# Fitting a minibinder to a Chthoniobacter response regulator receiver protein

The site posed a problem of mixed chemistry. Leucine, isoleucine and valine side chains offered a nonpolar surface, but acidic residues lay right beside them, and the neighbouring loops added histidines, a lysine and backbone polar groups. A binder had to cover the greasy part while accommodating the charges around it. The target was a response regulator receiver protein from Chthoniobacter, possibly a single domain of it, and the binder was a 70-residue minibinder.

Target sequence: MHGLKIAVVDDDDLIREVICETVRQSLAGAIVADYVSARQVFHEVETGTVDLLITNCHMPDMDGPTLVRSLRKQKHALPIIMISGSDDARRLGEEAGIDRFVAKHLIHPDLEDSLHALLEKPRAVAH

Starting binder sequence: MEEFKSFSEMIYVALKNYEEIAEIVEENKENPKEKLKEYIKELFPDLKPEDIDVVAEQWIKLLNALISPR

Structures and outcomes alike were computed, so every verdict is a prediction rather than a measurement.

In the starting model, binder helices 1 and 3 lay against a target helix carrying L14, I15, E17, V18 and E21. Helix 1 also reached target I107, H108 and E112, while the binder's short tail ended among the loops and strand end around target D11, S84, G85 and K104. Each trial made a swap in the best design so far, called the reference, and was compared with it. Swaps always name binder residues.

## Helix 2, helix 3 and the start of the tail

Trial 1 was Y39→W. Relative to the reference, this made the design a better predicted binder of the target. Position 39 sat in binder helix 2, and neither tyrosine nor tryptophan had a lasting contact with the target, so the interface contacts did not explain the gain. The larger ring may have improved packing within the binder, but that was conjecture. W39 was carried forward.

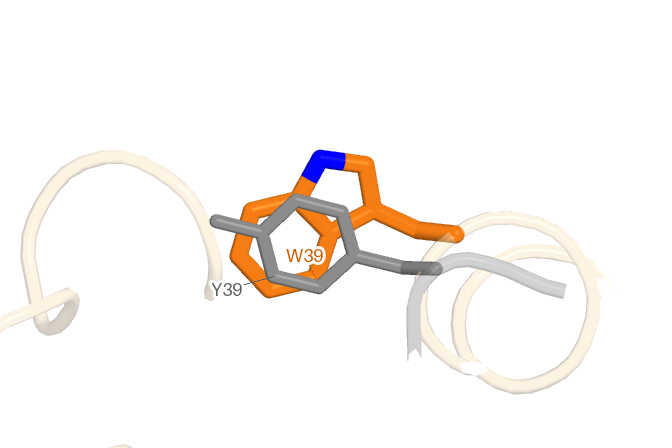
Y39→W is shown with the old side chain in gray and the new one in orange, and with no target residue (blue in the close-ups) near enough to be drawn. In every panel, a dashed line is a polar contact in that particular model; the discussion ignores those that don't recur across predictions.

In trial 2, the S68→P variant lost a great deal of predicted affinity. Binder S68, in the loop after helix 3, had only grazed target G85, yet with proline the model could not place the binder with confidence. Proline restricts the backbone and lacks an amide hydrogen, so it may have disturbed the end of the helix or the path of the tail. The reference kept serine.

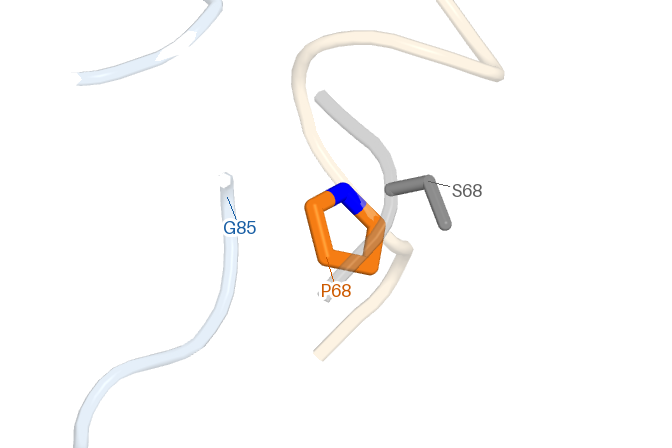
S68→P is shown beside target G85.

Trial 3 was A65→T, and its predicted binding strength seemed far lower than that of the reference. The alanine, in binder helix 3, had packed against target I15. The threonine variant had no reliable bound arrangement from which to read new contacts. Threonine branches close to the backbone and favors helices less than alanine does, so crowding or helix strain was a plausible cause. The swap was discarded.

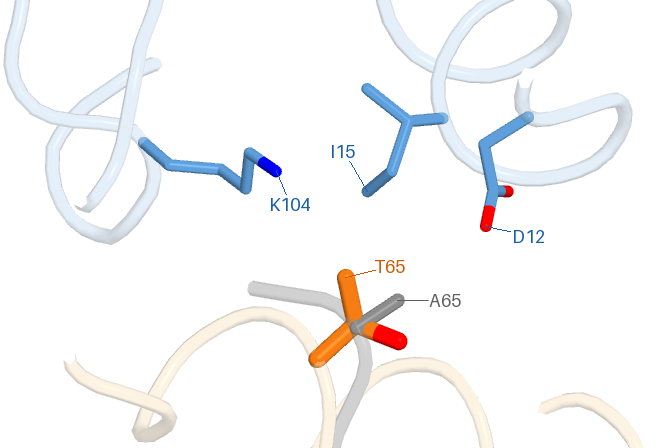
A65→T is shown with target D12, I15 and K104.

With K61→V in trial 4, the binder appeared in the model to bind the target less tightly. Both lysine and valine at this helix 3 position merely brushed target L14, so the contacts offered no explanation. Valine is a weaker helix former, and it also removed a positive charge near an acidic surface; either might have mattered. K61 stayed.

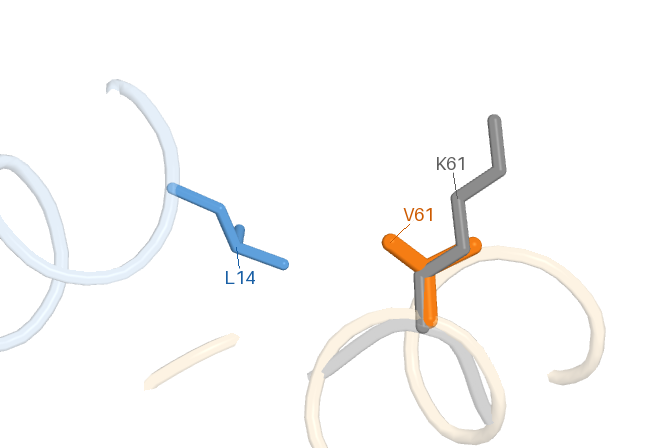
K61→V is shown beside target L14.

The computed binding call for A65→E, in trial 5, was a loss. Glutamate kept the packing on target I15 and formed a salt bridge with target K104, to which its backbone also hydrogen bonded. However, it pressed against target D12, bringing like charges together. Elsewhere, binder F7 left target L14, and binder R70 lost its hydrogen bond to the backbone of target H58. Repulsion and the extra bulk probably outweighed the new ion pair, and the swap was not kept.

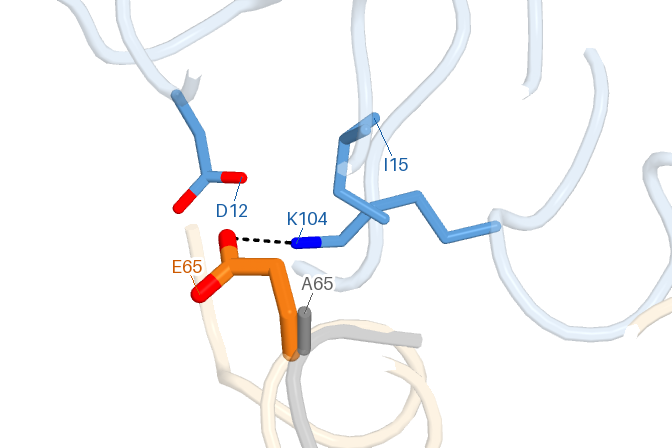
A65→E is shown with target D12, I15 and K104.

Trial 6 was A65→Y, which was predicted to bind worse than the reference. Tyrosine packed on target I15 and K104, and its backbone hydrogen bonded to K104. Meanwhile, binder L66 came off target I15, and binder R70 lost its backbone hydrogen bond to target S84. The ring seemed to make its contacts at the expense of its neighbours. Size alone could not explain position 65, since threonine was the smallest replacement and fared worst. A snug spot that suited a small, unbranched, helix-favoring residue fitted all three results, and alanine remained.

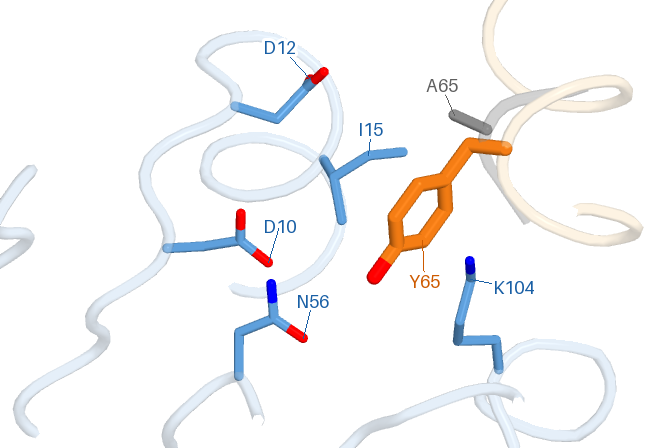
A65→Y is shown with target D10, D12, I15, N56 and K104.

## The contact face of helix 1

Trial 7, K16→N, made the design a much poorer predicted binder than the reference. Binder K16 had packed against target H108, whereas the shorter asparagine scarcely reached it. Other helix 1 contacts went too: binder I11 with target L14, binder Y12 with target E21, and binder L15 with target I107. The long aliphatic stem of lysine may have helped seat the whole helix. Asparagine was dropped.

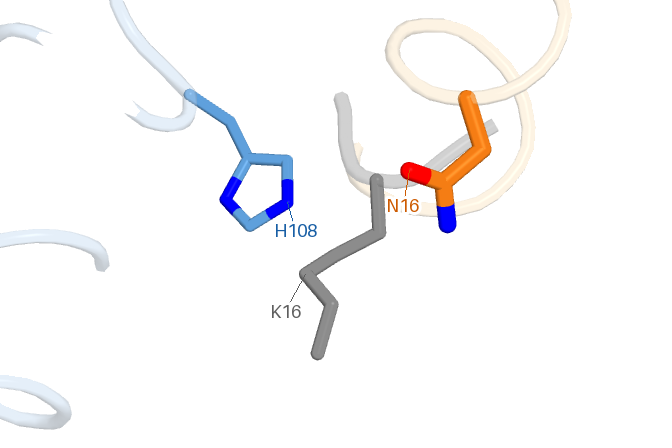
K16→N is shown beside target H108.

The K16→E variant of trial 8 lost predicted affinity. Glutamate held no steady contact with the target. Binder Y12 also lost target T22, and binder L15 lost target I107 and H108. Both replacements thus gave up the reach and positive charge of lysine, and both loosened neighbouring packing, which suggested that K16 supported this stretch of helix. The contacts did not show why asparagine cost more. K16 was retained.

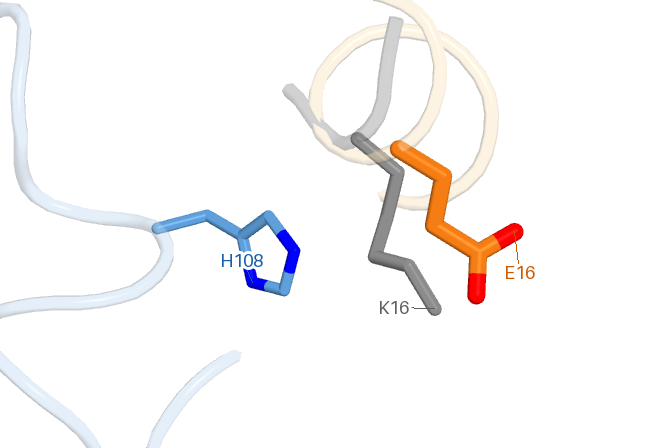
K16→E is shown beside target H108.

For I11→L, in trial 9, predicted binding strength seemed far higher than for the reference. Isoleucine had packed on target L14 and V18. Leucine kept both and added packing against target E17, although binder S8 lost its hydrogen bond to that glutamate. The two side chains are isomers, so shape was the likely difference. Leucine branches one carbon farther from the backbone, which suits a helix and may have let it lie more fully across the patch. L11 joined W39 in the reference.

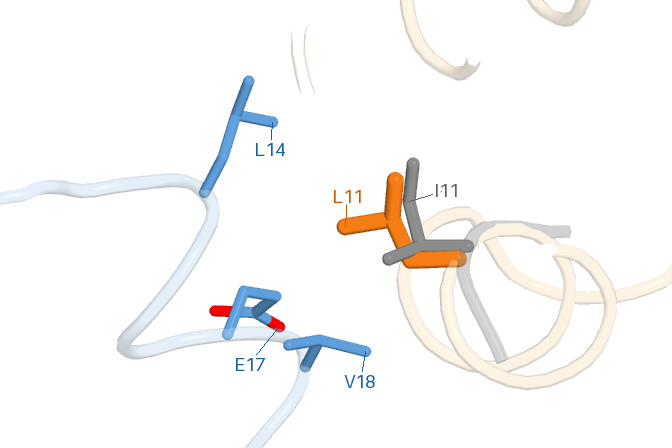
I11→L is shown with target L14, E17 and V18.

With L11→R in trial 10, the modelled binder appeared to hold the target much less tightly. Arginine made a salt bridge with target E17 but gave up the leucine's packing on target L14, E17 and V18. Binder F7 also lost target L14 and E17, and binder S8 no longer packed on target E21. An ion pair was apparently poor compensation for uncovering the nonpolar centre of the site. Leucine stayed.

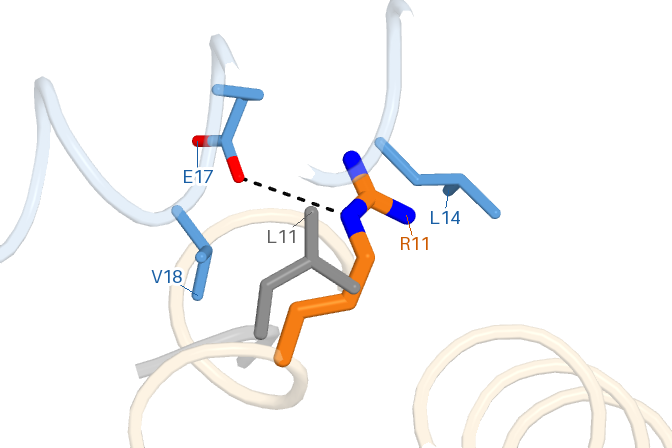
L11→R is shown with target L14, E17 and V18.

## The tail and the polar rim

In trial 11, the computed binding call for R70→N was essentially no change. The binder's terminal arginine had formed a salt bridge with target D11 and hydrogen bonded to the backbone of target H58, while its own backbone bonded to target S84 and G85. Asparagine replaced all of this with a backbone hydrogen bond to target K104, and the backbones of binder A65 and S68 gained bonds to that lysine too. The tail seemed to have found another arrangement of similar worth. With no gain, the reference kept R70.

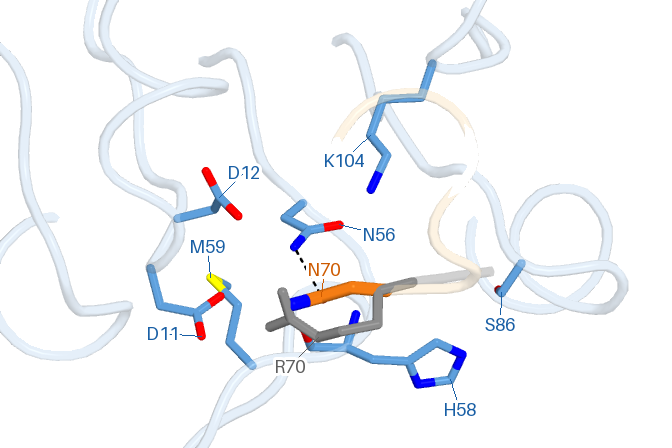
R70→N is shown with target D11, D12, N56, H58, M59, S86 and K104.

Trial 12 was S8→T, predicted to bind worse than the reference. In that reference, binder S8 in helix 1 packed on target E17 and E21 and hydrogen bonded to E21. Threonine kept the packing but not the hydrogen bond, and binder F7 slipped off target L14 and E17. The added methyl group may have turned the hydroxyl away from its partner or nudged the helix. Serine was kept.

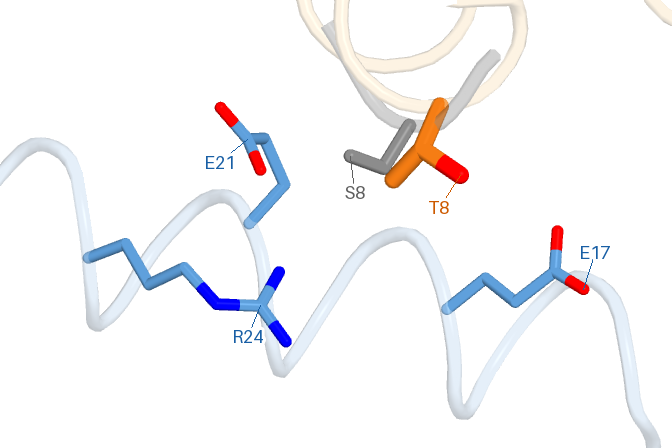
S8→T is shown with target E17, E21 and R24.

Trial 13, P69→G, left the design a roughly equivalent predicted binder. Proline and glycine at this tail position both made only glancing contact with target G85 and S86. Exchanging the most constrained residue for the most flexible had little effect, which suggested that the interface did not depend on rigidity here. P69 remained in the reference.

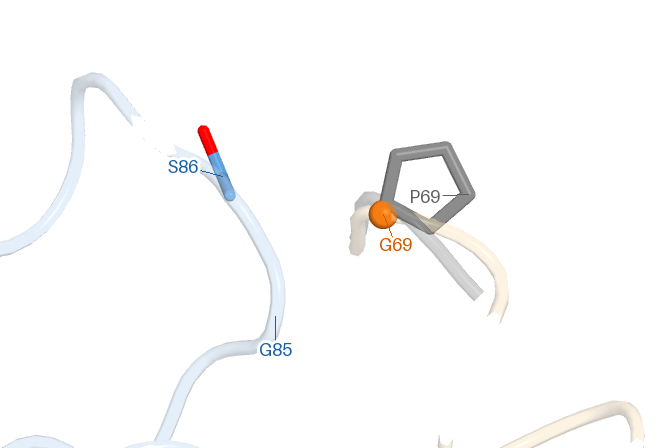
P69→G is shown with target G85 and S86.

## The flanks of the nonpolar patch

The L15→Q variant of trial 14 lost predicted affinity. Binder L15, in helix 1, had packed on target V18, I107 and H108. Glutamine still touched those residues and added hydrogen bonds to the backbone of target H105 and H108. Binder S8 regained its hydrogen bond to target E17, while binder F7 lost target L14 and E17. An amide must shed water to enter a partly nonpolar recess, and the new bonds probably did not repay that cost. The swap was set aside.

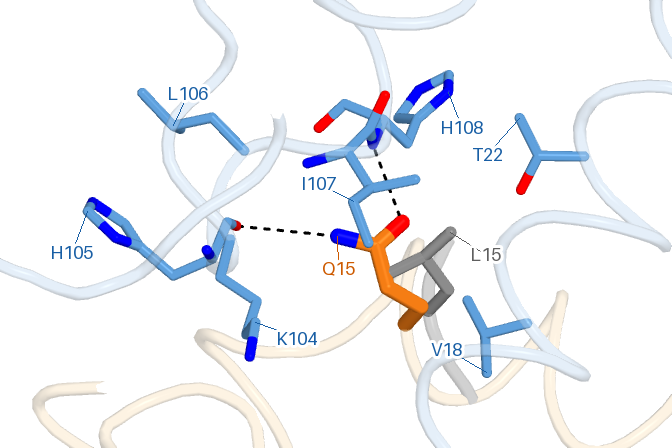
L15→Q is shown with target V18, T22, H105, I107 and H108 among the surrounding residues.

Trial 15 was Q58→R, and its predicted binding strength seemed higher than that of the reference. Binder Q58, in helix 3, had only skimmed target L14, whereas arginine reached target E17 and formed a salt bridge. Binder S8 gained a hydrogen bond to target E17, and the backbone of binder A65 gained one to target K104. Against that, binder F7 lost target L14 and E17, and binder L62 lost target L14. Arginine had paired with the same glutamate from position 11; the likely difference was that here it replaced a nearly idle residue and left binder L11 in place. R58 was carried forward.

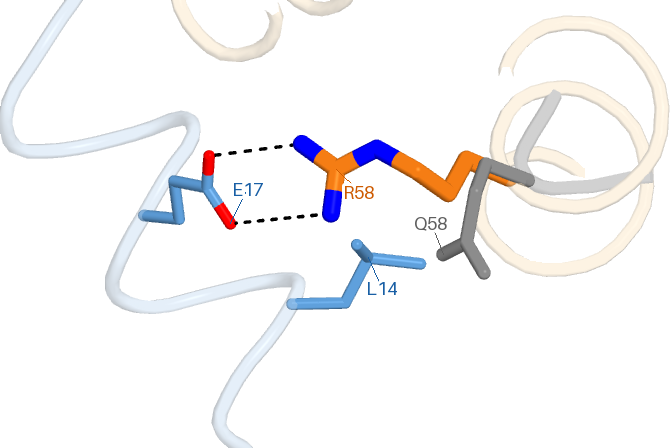
Q58→R is shown with target L14 and E17.

Trial 16 made L15→Q in the reference that now carried R58, and the modelled binder appeared to bind less tightly. Glutamine again packed on target V18, I107 and H108, this time hydrogen bonding to the backbone of H108 alone. Binder Y18 gained packing on target H105, and binder K61 on target L14. Extra contacts had now accompanied a loss in both backgrounds, supporting the inference that this recess preferred a nonpolar side chain. L15 stayed.

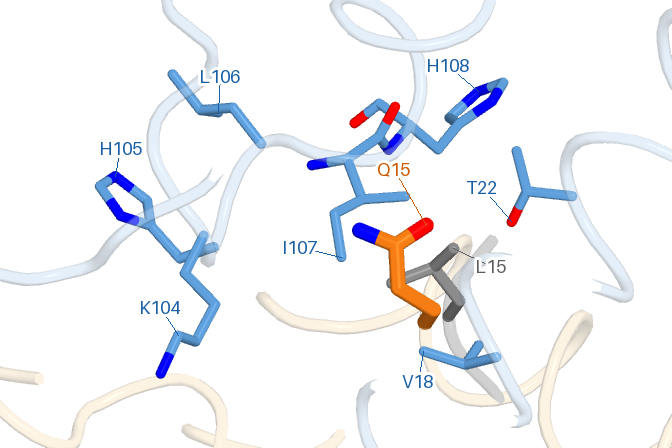
L15→Q in the R58 background is shown with target V18, T22, H105, I107 and H108 among the surrounding residues.

## What the target wanted from a binder

The best design overall was the one from trial 15, carrying I11→L + Y39→W + Q58→R. It was predicted to bind far better than the starting design, and its interface was modelled with confidence.

Final binder sequence: MEEFKSFSEMLYVALKNYEEIAEIVEENKENPKEKLKEWIKELFPDLKPEDIDVVAERWIKLLNALISPR

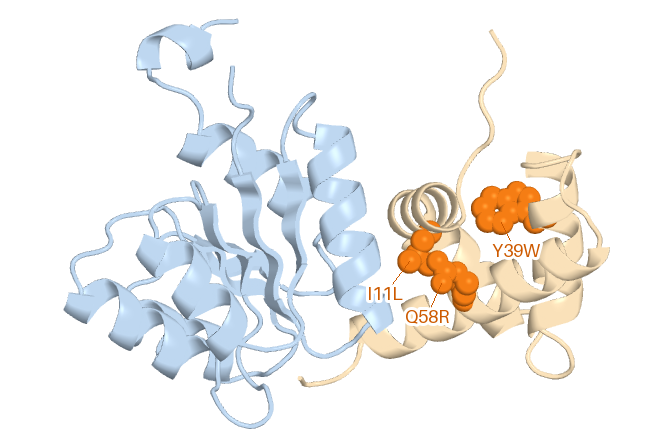
The final complex is shown with the target in pale blue, the binder in pale orange and the side chains that differ from the start as orange spheres.

The predictions favored a nonpolar centre with well-fitted shapes: leucine at binder position 11 over target L14 and V18, leucine at 15 against target V18, I107 and H108, and alanine at 65 on target I15. Binder L62 and L66 extended that surface, and binder Y12 lay across target E21, T22 and Q25 while hydrogen bonding to target E112, though none of these was varied.

Around the rim, they favored serine at binder position 8 beside target E17 and E21, lysine at 16 against target H108, and arginine at 58 paired with target E17. Tryptophan at 39 and lysine at 61 were preferred for reasons the contacts did not reveal. The tail tolerated glycine at 69 and asparagine at 70.

The predictions argued against proline at binder position 68, threonine or valine at the helical positions where they were tried, shorter side chains at 16, and anything bulky or acidic at 65. They also disfavored trading the central leucines for polar residues, even when a new hydrogen bond or salt bridge resulted. Added charge improved predicted binding when it reached a partner from the edge and left the central leucines in place.